# Designing a minibinder against chorismate mutase

The target is chorismate mutase from Gammaproteobacteria: MNMTRHQQISPATPSTILQPMRDQLDRINTHLVDLLGERMSVCMEIAELKAAHDIPMMQPKRIVQVMDQLASHASKVGLRPDYVQSVFKLIIEETCNQEERLIQQRLGQGQRS

The starting binder has 68 residues: SKKKIQEAFIKKGEEINAFFKELKKERVKEARKTGSEEAVERVKFELRKAKNRALLPAMSVYLKLIHQ

The predicted pose of the binder on its target:
Amino acid sequence: MNMTRHQQISPATPSTILQPMRDQLDRINTHLVDLLGERMSVCMEIAELKAAHDIPMMQPKRIVQVMDQLASHASKVGLRPDYVQSVFKLIIEETCNQEERLIQQRLGQGQRS
Amino acid sequence: SKKKIQEAFIKKGEEINAFFKELKKERVKEARKTGSEEAVERVKFELRKAKNRALLPAMSVYLKLIHQ
């Protein structure tokens, strides 16, 4: 730290030093949310197809396959497999919640699907 | 072992799916006797909701066991 406050030398604060990294994290977080939204849209389209063909939404063998693939990919990118699988557990749970809401909205609108 | 845990979850999940499939047949049949087509669709929705609520805890247990 400089003992003098010259015009050409301003003391760096923790906020100004970290700001470029915080900006990068903000962009990454936005991209993560965009991808979650895209995933949700695809899942809702699949859910309608499964309901129309009487296919179970939660297919246990598929869930095991997906969780194994996630664990393998997590290791490749330096993340703990259990951490990534726990994140996707939450994502899957919310997907099931949103499927429920979508079907309930259609019944409440008087639409027949 | 991991394989045994995976197989137990698959068996449990398939049993839950089969149980609700048969229950849906019974409840849809009853709803058609005394209700409208809207009543039938509401029965299907409630059973799908109940099935998901049974499957999600089973998935949570499976992940908890493989993370030990």

All structures and outcomes here are computed rather than measured, with each change judged by how a prediction model rates the interface.

## Step 1: I10L, R42Q and Y62F

What do I10L, R42Q and Y62F do to the starting binder?

The modelled interaction gets weaker, so the start remains the current lead. On the binder's second helix, Tyr62 rests against the target's Val64 and Met67, whereas Phe62 only grazes Val64. Leu10, on the first helix, keeps the contacts of Ile10 and adds target Pro60, while position 42 stays marginal. Looser packing at 62 is a plausible cause, though it is not tested alone.

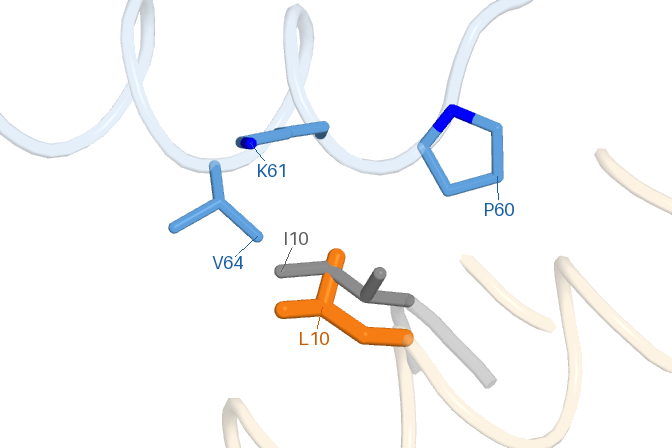
I10L beside target Pro60, Lys61 and Val64, with the old side chain gray, the new one orange and target residues blue. Only one of the repeated predictions is pictured each time, with dashes for its possible hydrogen bonds; the description keeps to bonds found in a majority of the models.

## Step 2: L56R, M59G and H67L

How does the second helix respond to L56R, M59G and H67L?

The variant scores far below the current lead and is dropped. It cannot be placed reliably, so only the old contacts are known. Leu56 meets target Met58, Glu93 and Cys96; Met59 lies against target Ile63, Lys89 and Ile92; and His67 hydrogen-bonds to target Gln85. Glycine removes a hydrophobic side chain and tends to destabilize helices, making M59G a reasonable suspect.

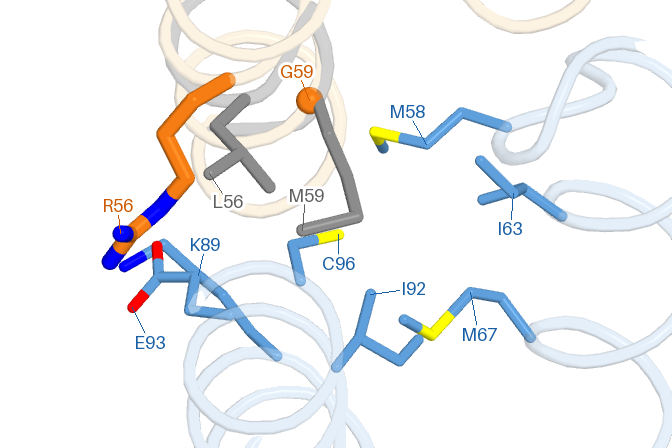
L56R and M59G laid onto the earlier pose, near target Met58, Ile63, Ile92 and Glu93.

## Step 3: E41W and L55W

Is there room for the tryptophans of E41W and L55W?

The modelled interface deteriorates sharply, and neither is kept. Trp41 reaches target Arg106 and Leu107, where glutamate made little contact. Trp55 extends beyond the leucine's partner, target Met58, to Pro60 and Ile63. Meanwhile, binder Met59 loses target Ile63 and Lys89, suggesting that the added bulk displaces existing packing.

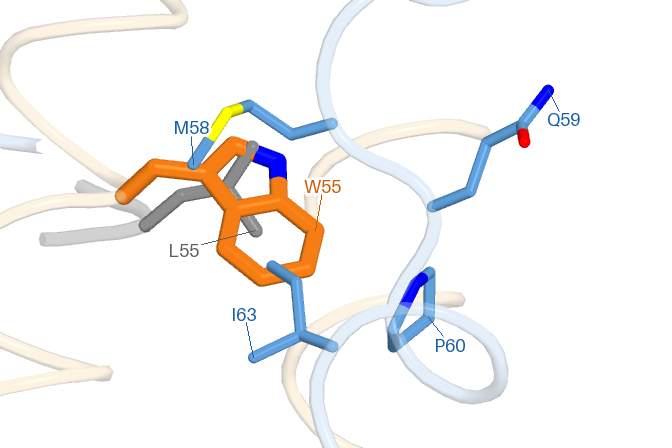
L55W with target Met58, Gln59, Pro60 and Ile63.

## Step 4: F9Y, F45L and R48Y

What follows from rearranging the aromatic residues with F9Y, F45L and R48Y?

The predicted effect is positive, and this becomes the current lead. Arg48 formed a salt bridge with target Glu99. Tyr48 hydrogen-bonds to that residue and to the backbone of target Ile55, while also lying against Asp54 and Ile55. A ring with a polar tip seems to suit this mixed surface, although the credit may be shared. Tyr9 still covers target Pro60, Ile63 and Val64, and the smaller Leu45 retains target Ile103 and Leu107 but gives up Glu100 and Gln104.

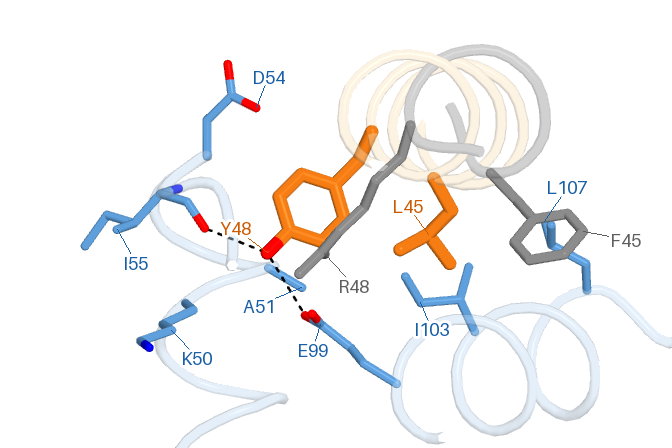
R48Y and F45L among target Ala51, Asp54, Ile55, Glu99, Ile103 and Leu107.

## Step 5: R42A, N52Q and M59R

Where do R42A, N52Q and M59R leave the design?

They are predicted to be very harmful and are discarded, with no dependable model of the complex. In the current lead, Arg42 and Asn52 hydrogen-bond to the target backbone at Leu107 and Met57, respectively, and Met59 sits among target Met58, Ile63 and Ile92. Putting a charge in that hydrophobic patch is probably costly, but disturbed backbone bonds could also contribute.

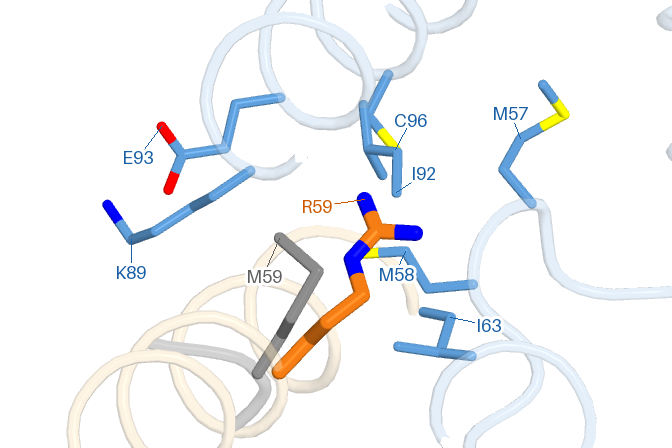
M59R superimposed on the earlier pose, near target Met58, Ile63, Ile92 and Cys96.

## Step 6: Q6F and E46W

What happens when Q6F and E46W swap polar side chains for rings?

The modelled interaction gets much weaker, and the current lead stands. Gln6 had hydrogen-bonded to target Asp68, which phenylalanine cannot do, and Glu46 had touched target Leu107. The variant's placement is too uncertain to show what either ring does.

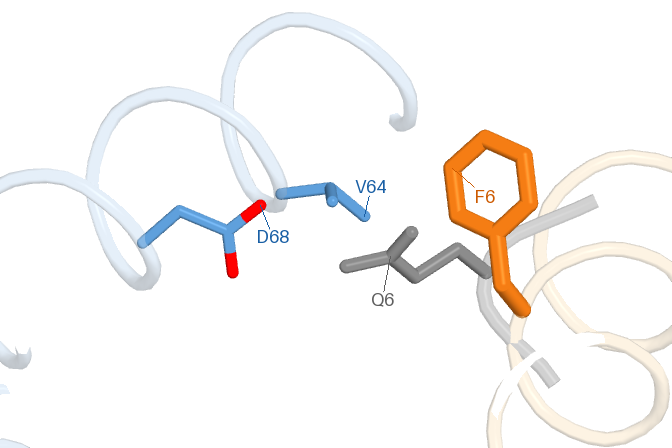
Q6F with target Val64 and Asp68.

## Step 7: K29A, L56R and L63F

How does L56R fare alongside K29A and L63F?

The modelled interface improves, and all three are carried forward. Arg56 preserves the leucine's contacts with target Met58 and Cys96, adding hydrogen bonds to Asn97 and the Glu93 backbone and a salt bridge to Glu100. Its hydrocarbon stem and charged tip appear to match a nonpolar patch with an acidic rim. Phe63 keeps the leucine's partners, target Met67 and Lys89, and also reaches Ile63, Ile92 and Glu93. Either change could explain the gain, while binder position 29 has no lasting contact before or after.

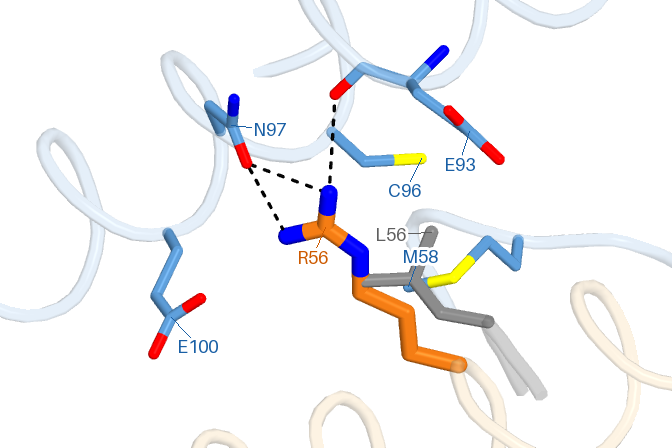
L56R amid target Met58, Glu93, Cys96, Asn97 and Glu100.

## Step 8: K49R and H67L

What is the effect of adding K49R and H67L?

The pair scores above the current lead and replaces it. Arg49 does much as lysine did, touching target Ile103 and Leu107 and hydrogen-bonding to Gln104. Near the binder's end, Leu67 gives up the histidine's hydrogen bonds to target Gln85 and Lys89 but stays against both and adds Ser86. Binder Ile66 also gains target Met67, so snugger packing may be responsible. With L56R and H67L both now accepted, suspicion over step 2 falls more heavily on M59G.

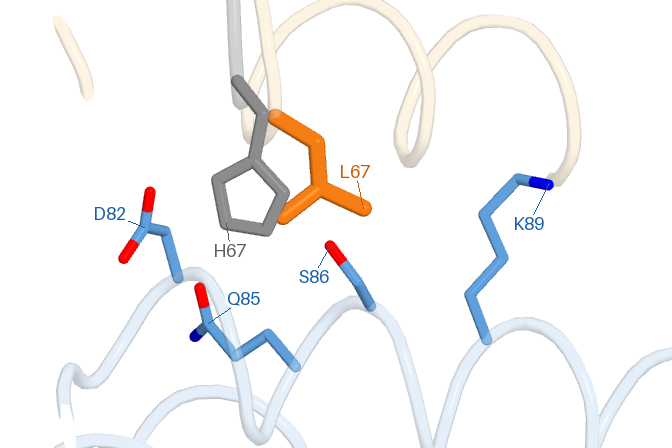
H67L beside target Asp82, Gln85, Ser86 and Lys89.

## Step 9: Q6E, Y9F and R49K

Do the look-alike swaps Q6E, Y9F and R49K make a difference?

Their predicted effect is negative, so they are set aside. Glu6 replaces the hydrogen bond to target Asp68 with a nearby negative charge, which probably repels it. Phe9 and Lys49 keep their predecessors' contacts, leaving Q6E as the most visible explanation, though not a proven one.

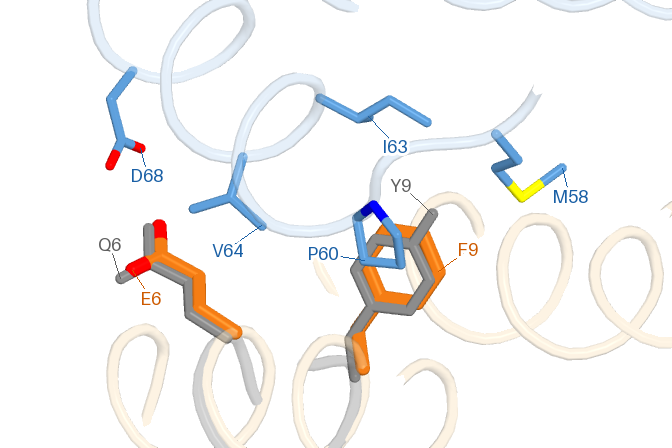
Y9F and Q6E facing target Pro60, Ile63, Val64 and Asp68.

## Step 10: I10L, L45S and L67R

What comes of combining I10L, L45S and L67R?

The modelled interface deteriorates greatly, and the current lead is unchanged. Leu10 has the same partners as Ile10. However, Ser45 only brushes target Leu107, where leucine lay against Arg106 and Leu107, and Arg67 reduces the leucine's broad contact to a faint touch on target Lys89. Lost packing toward both ends of the second helix likely accounts for the drop.

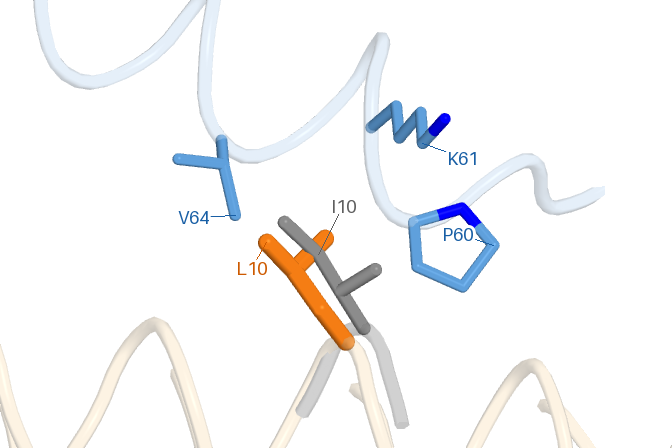
I10L next to target Pro60, Lys61 and Val64.

## Step 11: Q6L and N52M

How do the nonpolar replacements Q6L and N52M compare with the amides?

They score below the current lead and are not retained. Leu6 still touches target Val64 but cannot hydrogen-bond to Asp68, whose salt bridge with binder Lys2 also disappears. Met52 shifts to target Glu99 and Glu100, abandoning the asparagine's bond to the Met57 backbone. Both sites may need a hydrogen bond more than extra hydrophobic surface.

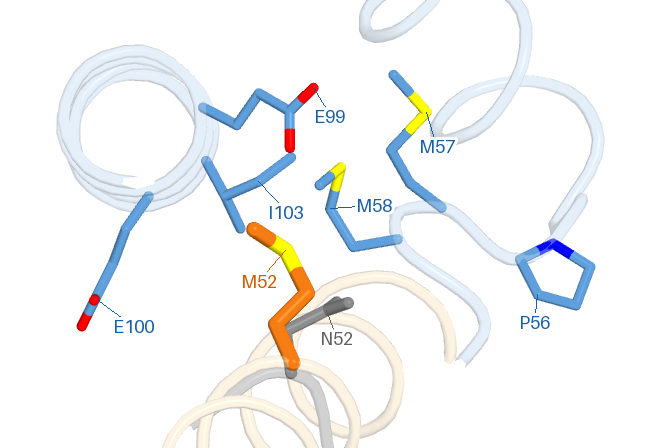
N52M with target Met57, Glu99, Glu100 and Ile103.

## Step 12: Y9F, R42K and R56L

What if R42K accompanies the reversions Y9F and R56L?

The set is predicted to be very harmful and is left behind. Leu56 retains target Met58 and Cys96 but loses the hydrogen bonds to Asn97 and the Glu93 backbone. Lys42 keeps its charge yet loses the arginine's hold on the target's Leu107 backbone and Gln111. Phe9 has unchanged partners, so the contacts point toward the arginines' reach and hydrogen bonding.

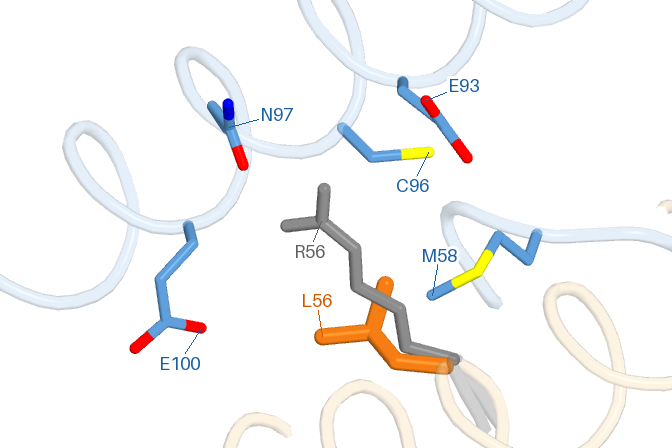
R56L near target Met58, Glu93, Cys96 and Asn97.

## Step 13: Y9V, Y48H and R56K

How does the interface take the smaller side chains of Y9V, Y48H and R56K?

The modelled interaction becomes far weaker, and none is adopted. Val9 scarcely reaches the patch that tyrosine covered. His48 keeps target Ala51 and Ile103 but loses the backbone hydrogen bonds and the contacts with Asp54, Ile55 and Met57. Lys56 interacts with target Asn97 and Glu100 but leaves Met58 and Cys96. Packing thins at every changed site, so no single cause stands out.

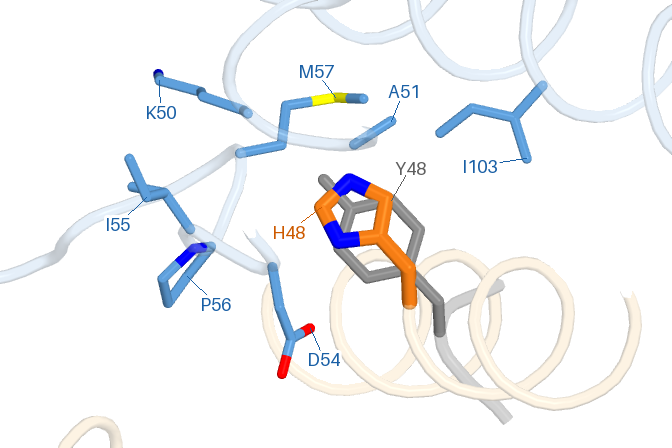
Y48H among target Ala51, Asp54, Ile55, Met57 and Ile103.

## Step 14: Y9R and R42E

What results from adding a charge with Y9R and reversing one with R42E?

The variant scores far below the current lead, which stays, and it has no trustworthy placement. Arg9 would bring charge to the target's nonpolar Pro60, Ile63 and Val64. Glu42 cannot donate the arginine's hydrogen bond to the target's Leu107 backbone. Both explanations are inferred from the old contacts.

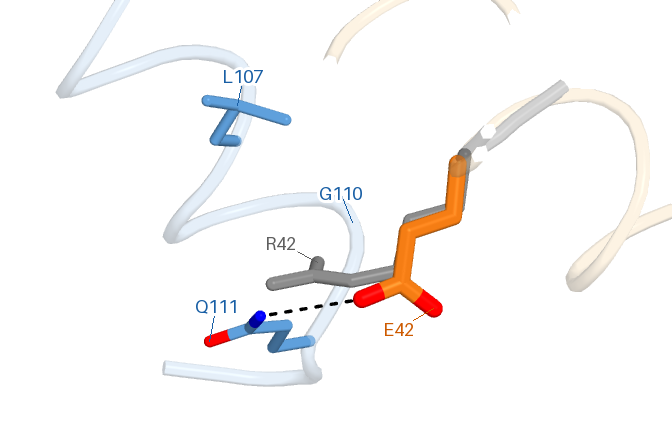
R42E beside target Leu107, Gly110 and Gln111.

## Step 15: Y9L and R49I

What do the branched side chains of Y9L and R49I bring?

The predicted effect is strongly negative, and both are rejected. Leu9 touches target Pro60 but no longer Ile63 or Val64. Ile49 stays against target Ile103 and Leu107 while forfeiting the hydrogen bond to Gln104. Either loss could matter.

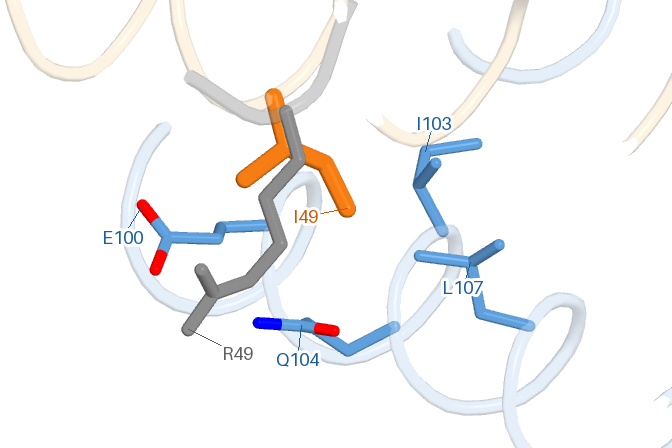
R49I with target Glu100, Ile103, Gln104 and Leu107.

## Step 16: Y9L and E38A

How does Y9L behave when paired with E38A?

The modelled interface again deteriorates sharply, leaving the current lead in place. Binder position 38 makes no persistent target contact in either form, while Leu9 once more keeps only target Pro60. This nearly isolates Y9L and suggests that hydrophobicity is insufficient without a ring's reach, although an effect of E38A on the binder itself cannot be excluded.

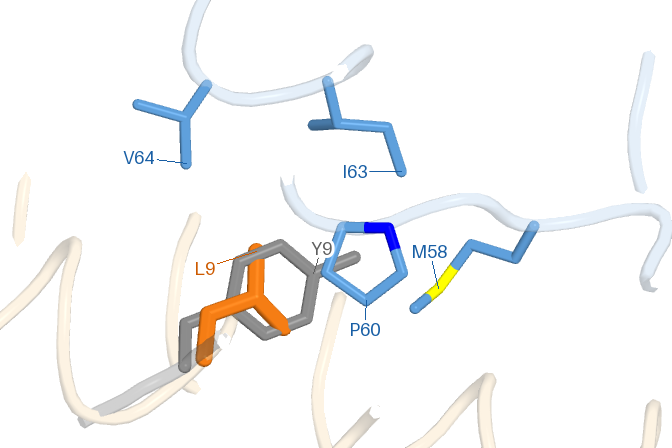
Y9L facing target Met58, Pro60, Ile63 and Val64.

## The resulting design

The best design comes from step 8 and scores far above the start in the predictions. It carries F9Y, K29A, F45L, R48Y, K49R, L56R, L63F and H67L.

Its sequence is: SKKKIQEAYIKKGEEINAFFKELKKERVAEARKTGSEEAVERVKLELYRAKNRALRPAMSVYFKLILQ

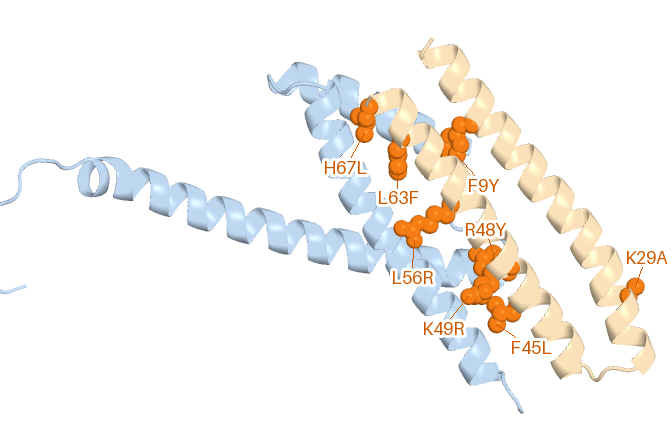
The whole final complex, with the target pale blue, the binder pale orange and side chains that differ from the start as orange spheres.

## What this target wants from a binder

Because the changes came in groups, preferences at single positions remain inferences. On the binder's first helix, the predictions favor an aromatic residue at 9, preferably tyrosine, spanning target Pro60, Ile63 and Val64, and Gln6 as a neutral hydrogen-bond donor to target Asp68.

On the second helix, they favor hydrophobic Met59 and Phe63 against target Ile63 and Ile92, with Leu45 and Leu67 packing at either end. They also favor side chains that combine packing with hydrogen bonds to the target backbone: Arg42, Tyr48, Asn52 and Arg56. Binder Arg49 adds a bond to target Gln104.

The predictions disfavor combinations that put smaller or charged residues at binder position 9, glycine or arginine at 59, acidic or nonpolar residues at 6, or tryptophans at 41 and 55.